# A nanobody against a DUF1330 protein

A proline, its side chain looped back onto its own backbone, offers a small hydrophobic knob on a helix of the DUF1330 domain-containing protein from Actinobacillus ureae. The binder facing it is a nanobody.

Target sequence: MPIHLRIIFIKSFYGVVKMKKSLAVILLGITAFAQAESVKPAYVIGETEVLDIDKLQPYRTKMPETLKPYGGRFLARGAEPIMVEGQASKWRVVIIGFDNLALAKEWYGSVAYSAIRPIRQSSTNSRVMIVEGLPAETK

Starting nanobody: QVQLQESGGGLVQPGGSLRLSCAASGSTSSIYVMGWYRQAPGKQRELVAAINTKGSTAYADSVKGRFTISRDNAKNTVYLQMNSLKPEDTAVYYCTAILRIGGRTYWGQGTQVTVSS

All structures and binding outcomes here are computed estimates, and none has been measured. Numbering is sequential along each chain, with no antibody scheme. Every substitution is in the nanobody, and each mutant is built on and compared with the template, the best design so far.

## CDR3 and CDR2 along the target helix

Problem: Up, down or flat: predicted binding after changing glycine 103 to glutamate in CDR3?

Solution: Up, and this mutant becomes the template. The backbone hydrogen bond at position 103 moves from target Gln121 to Arg117. Binder Ala58 gains contact with target Val111, and binder Asp61 forms a salt bridge with target Lys62, while binder Ile98, Leu99 and Thr105 each lose an interaction. The glutamate forms no salt bridge, so the gain may reflect a general resettling.

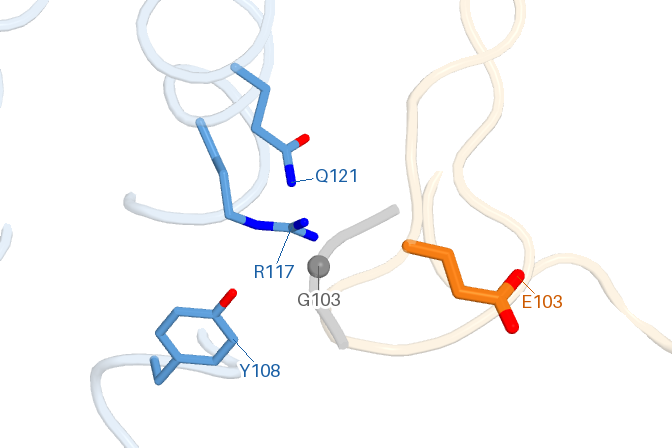
Glycine 103 to glutamate near target Tyr108, Arg117 and Gln121, with the old side chain gray, the new one orange and target residues blue. Each close-up shows one of several predicted models, with close polar atoms joined by dashes; only those that persist from model to model count as bonds in the text.

Problem: Does asparagine 52 to aspartate, in CDR2, weaken the modelled hold on the target?

Solution: No, the modelled hold becomes firmer, and the substitution is carried forward. Asn52 only grazes target Val111, whereas Asp52 rests against it, though binder Ala58 loses its own contact there. Closer packing may help, but the contacts do not explain why a charge should suit this spot.

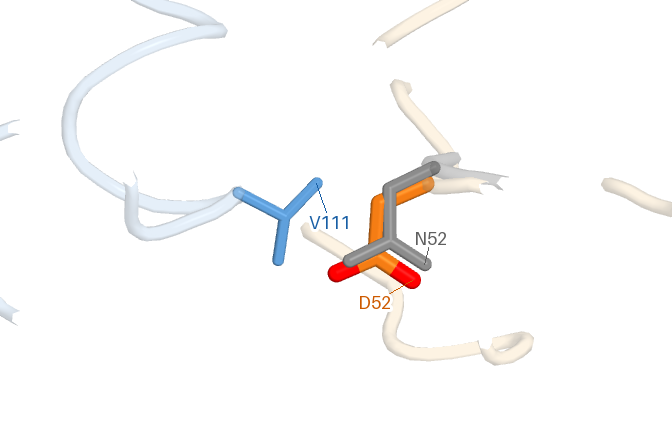
Asparagine 52 to aspartate beside target Val111.

Problem: Suppose someone changes glycine 102 to phenylalanine in CDR3. Is that a predicted upgrade?

Solution: No, a downgrade, so the template stays. Gly102 only brushes target Tyr108, Arg117 and Gln121. The new ring lies against Tyr108, and neighbouring CDR3 residues gain contacts. However, the framework loses both its hydrogen bond to the backbone of target Asp54 and its salt bridge with target Lys62. Making room for the ring may shift the whole nanobody.

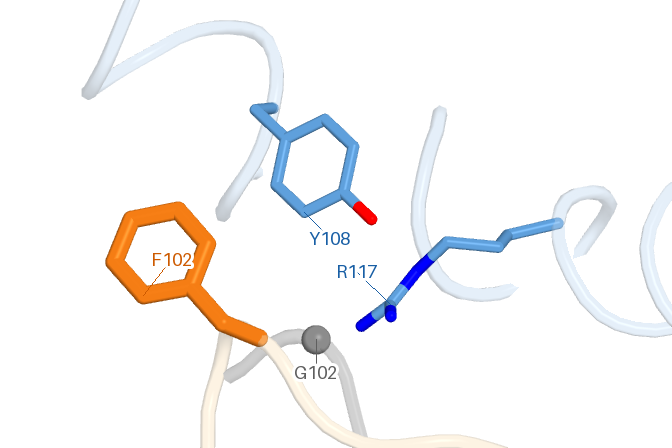
Glycine 102 to phenylalanine near target Tyr108 and Arg117.

Problem: Is predicted binding tighter or looser with both isoleucine 98 to glutamate and threonine 105 to valine in CDR3?

Solution: Tighter, and both substitutions join the template. Position 98 trades contact with target Ser114 for a salt bridge with target Arg117. Val105 sits against target Pro118 as threonine did, now with a wholly nonpolar side chain. Binder Gly102 and Arg104 gain hydrogen bonds to target Gln121, and binder Ala58 returns to target Val111. Both substitutions make chemical sense, but this mutant cannot divide the credit.

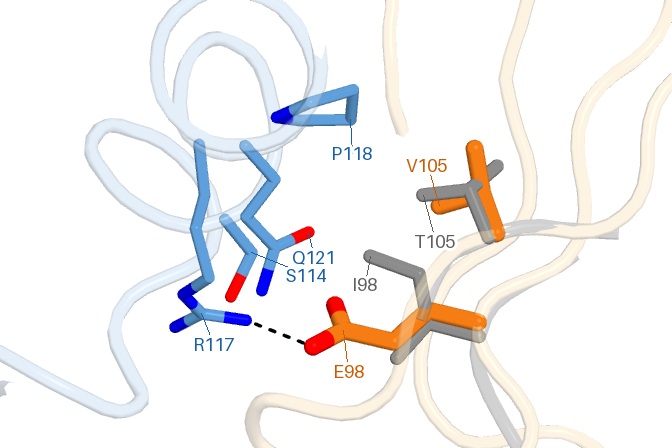
Isoleucine 98 to glutamate and threonine 105 to valine near target Ser114, Arg117, Pro118 and Gln121.

Problem: True or false: glutamate 98 to tryptophan costs some predicted binding.

Solution: True, and the predicted loss is large, so Glu98 stays. Tryptophan covers target Ser114, Ala115 and Pro118 and hydrogen-bonds to the Ser114 backbone, but gives up the salt bridge to Arg117. Binder Tyr32 and Ser56 also leave target Gly109 and Val111. The extra surface apparently cannot replace the charge pair and these outlying contacts.

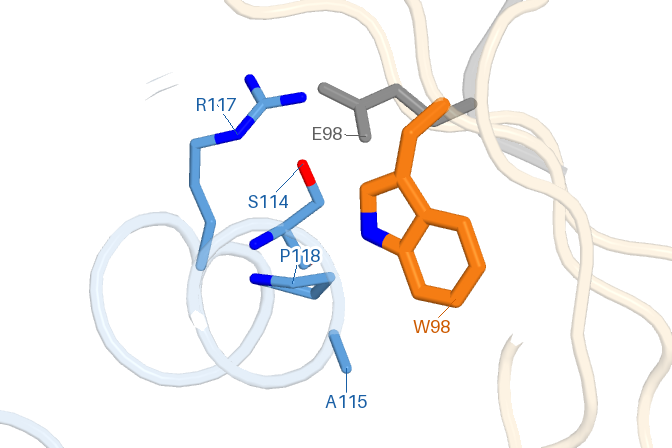
Glutamate 98 to tryptophan near target Ser114, Ala115, Arg117 and Pro118.

## CDR2 beside target Val111

Problem: Up, down or flat: computed binding after changing serine 56 to tyrosine?

Solution: Flat, and the template is unchanged. Both side chains touch target Val111, and the ring finds no further partner. This position seems to have room for bulk without rewarding it.

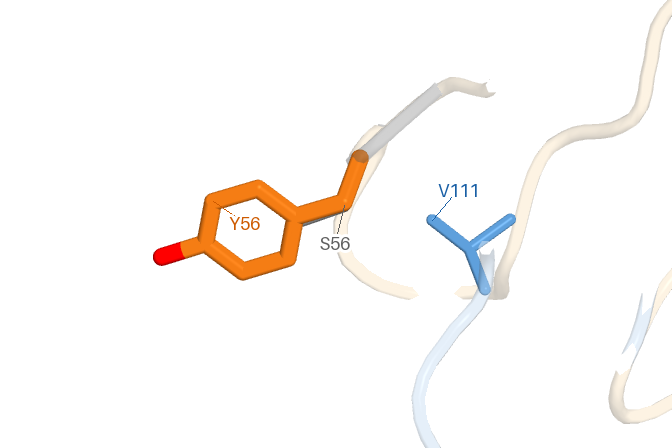
Serine 56 to tyrosine beside target Val111.

Problem: Does isoleucine 51 to tyrosine reduce the predicted hold on the target?

Solution: Yes, the predicted hold is greatly reduced, and Ile51 is kept. Isoleucine hardly reaches target Val111, and the mutant cannot be placed reliably on the target, so contacts offer no explanation. This position usually points into a nanobody's core, where a larger ring might distort CDR2.

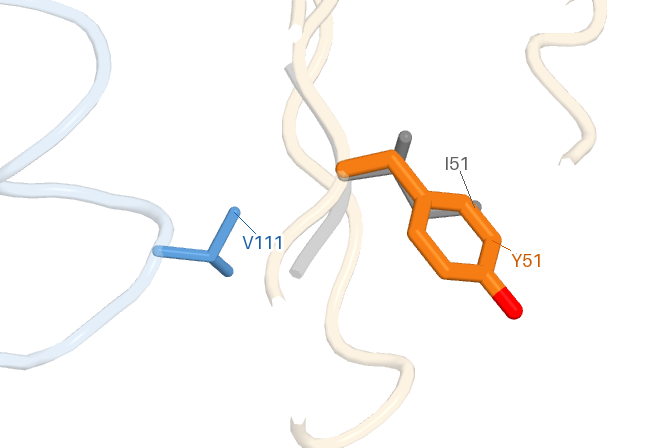
Isoleucine 51 to tyrosine near target Val111, with the mutant overlaid on the template's pose.

## CDR3 and the neighbouring loops

Problem: Suppose someone changes glutamate 98 to proline. Is that an upgrade for modelled binding?

Solution: No, a large downgrade, and it is discarded. Pro98 meets target Pro118 in place of pairing with Arg117. Binder Leu99, Glu103 and Trp107 gain contacts, but binder Asp61 and Arg104 lose their links to target Lys62 and Gln121. As with tryptophan, the missing negative charge is a likely cause, and proline may also constrain the loop.

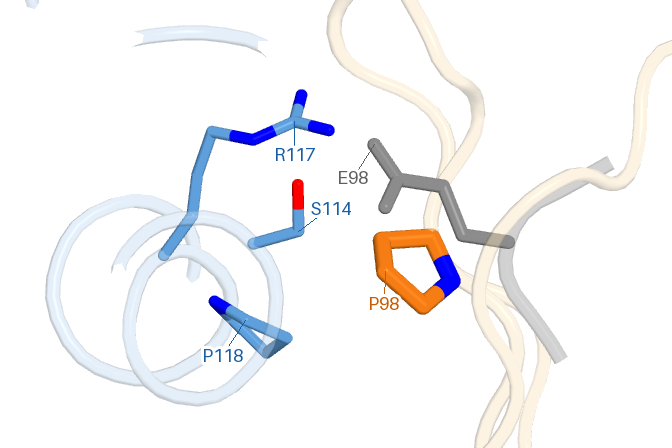
Glutamate 98 to proline near target Ser114, Arg117 and Pro118.

Problem: Tighter or looser predicted binding after changing tyrosine 32 to phenylalanine in CDR1?

Solution: Neither, really, so the template keeps Tyr32. Removing the hydroxyl removes a hydrogen bond to the backbone of target Gly109, but the ring still lies against that glycine. The ring therefore seems to matter more than the bond.

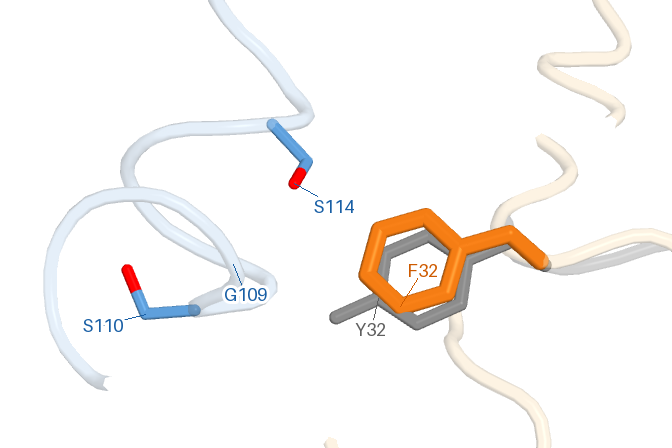
Tyrosine 32 to phenylalanine near target Gly109, Ser110 and Ser114.

Problem: True or false: alanine 58 to serine in CDR2, together with glycine 102 to phenylalanine, costs predicted binding.

Solution: True, a great deal is predicted to be lost, and neither is adopted. In the template, Ala58 touches target Val111 and the Gly102 backbone bonds to target Gln121. The mutant has no dependable binding position. Phe102 is suspect from its showing on an earlier template, but a polar serine beside valine could also contribute.

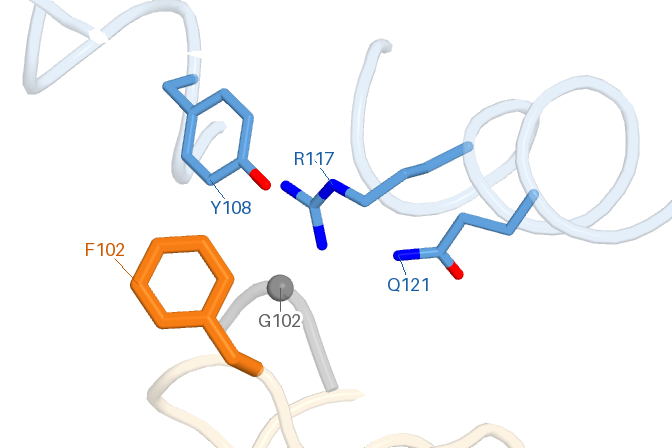
Glycine 102 to phenylalanine near target Tyr108, Arg117 and Gln121, with the mutant overlaid on the template's pose.

Problem: Up, down or flat: expected binding after glutamate 98 to isoleucine plus glycine 102 to arginine?

Solution: Far down, and the template stands. Ile98 touches target Pro118 but cannot form the salt bridge with Arg117. Arg102 finds no lasting partner, and binder positions 102 and 104 both lose their hydrogen bonds to target Gln121. Either substitution could be responsible.

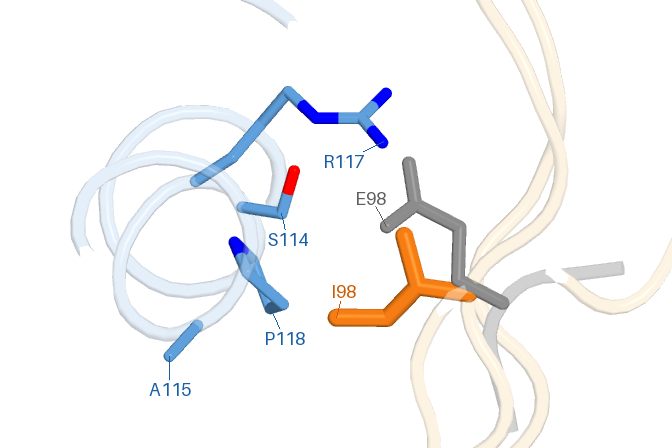
Glutamate 98 to isoleucine near target Ser114, Ala115, Arg117 and Pro118.

Problem: Does tyrosine 32 to serine, combined with glycine 102 to tyrosine, weaken the computed hold?

Solution: Yes, severely, and both are dropped. The mutant's placement is too uncertain to read contacts from. Serine removes the ring that covers target Gly109, while tyrosine adds bulk where the binder's backbone meets target Gln121. Their effects cannot be separated.

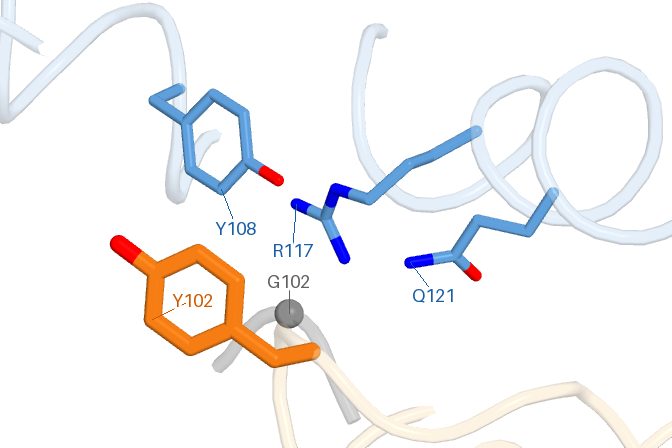
Glycine 102 to tyrosine near target Tyr108, Arg117 and Gln121.

Problem: Suppose someone changes only glycine 102 to glutamate. Is that a predicted upgrade?

Solution: No, a large downgrade, so Gly102 remains. Despite the positive target Arg117 nearby, no reliable bound arrangement emerges. Mutants with aromatic, positive and negative residues here all fare worse, which suggests that bonding to target Gln121 benefits from glycine's small size or flexible backbone.

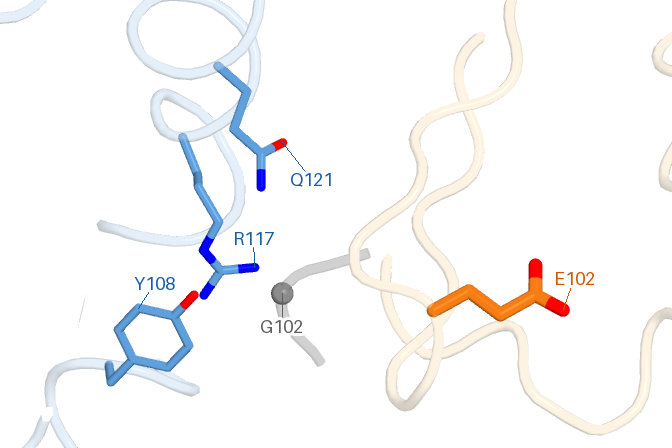
Glycine 102 to glutamate near target Tyr108, Arg117 and Gln121, with the mutant overlaid on the template's pose.

## The patch around target Gly109 and Val111

Problem: Tighter or looser modelled binding after changing aspartate 52 to glutamate?

Solution: Looser, and Asp52 is retained. Both acids touch target Val111, so the contacts do not account for the difference. With aspartate ahead of both asparagine and glutamate, charge and short reach may matter together.

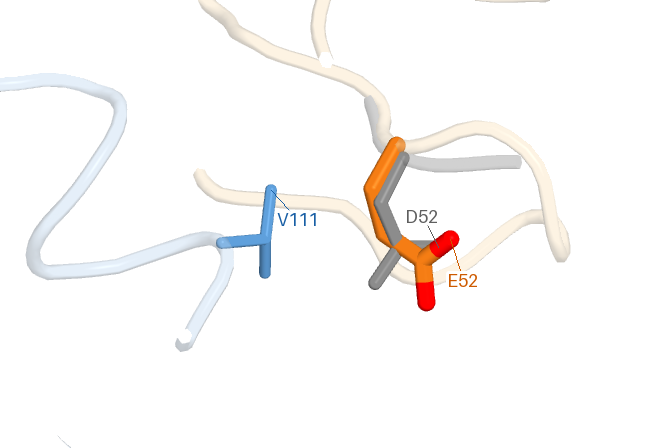
Aspartate 52 to glutamate beside target Val111.

Problem: True or false: alanine 58 to valine costs predicted binding.

Solution: False; predicted binding is retained at about the same level, and the template stays. Valine keeps the contact with target Val111 and also reaches Ala112, while binder Asp61 loses its salt bridge with target Lys62. The two effects may cancel.

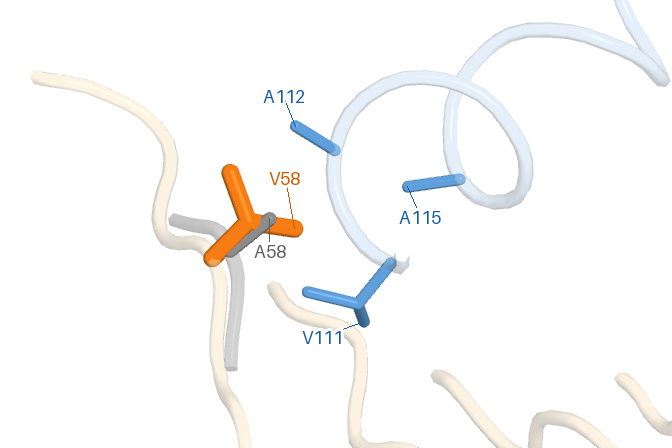
Alanine 58 to valine near target Val111, Ala112 and Ala115.

Problem: Up, down or flat: predicted binding after changing tyrosine 32 to lysine?

Solution: Down, so Tyr32 stays. Tyrosine covers and hydrogen-bonds to target Gly109, whereas lysine makes no consistent contact. A flat ring probably suits the exposed backbone of a glycine better than a flexible, charged chain does.

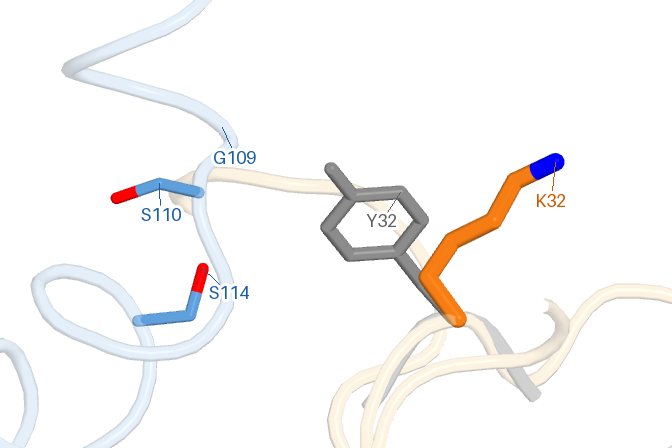
Tyrosine 32 to lysine near target Gly109, Ser110 and Ser114.

## The whole interface

The best design carries asparagine 52 to aspartate, isoleucine 98 to glutamate, glycine 103 to glutamate and threonine 105 to valine. It is predicted to bind far better than the starting nanobody, with a confidently modelled interface.

Final nanobody: QVQLQESGGGLVQPGGSLRLSCAASGSTSSIYVMGWYRQAPGKQRELVAAIDTKGSTAYADSVKGRFTISRDNAKNTVYLQMNSLKPEDTAVYYCTAELRIGERVYWGQGTQVTVSS

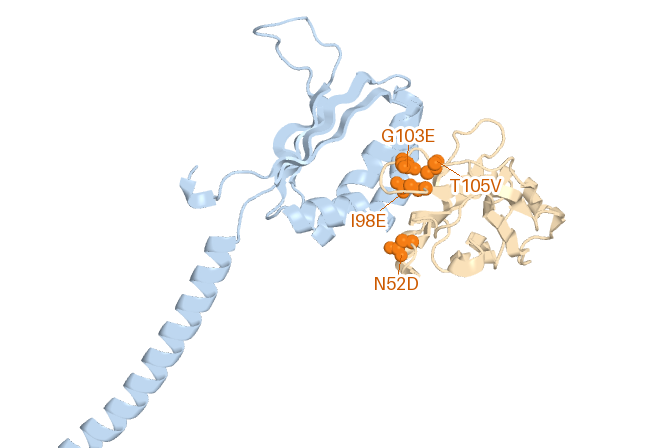
The final complex, with the target pale blue, the binder pale orange and side chains that differ from the start as orange spheres.

In CDR3, the predictions favor glutamate at 98 to pair with target Arg117, and glycine at 102 so that the backbone can meet target Gln121, which binder Arg104 also engages. Glutamate at 103 is favored too, though it has no clear target contact in the final model. Val105 suits target Pro118 but is never tested alone.

Elsewhere, they favor an aromatic ring at binder position 32 over target Gly109 and a short acid at 52 beside target Val111. Position 56 accepts serine or tyrosine, and 58 accepts alanine or valine. Binder Tyr37, Leu47 and Ala50 surround target Ala115, and binder Asp61 pairs with target Lys62, though none of these four is varied.

The predictions argue against replacing binder Glu98 with a hydrophobic residue, enlarging Gly102, lengthening Asp52, or putting tyrosine at 51 or lysine at 32. On this target they favor a matched charge and a close fit over added bulk.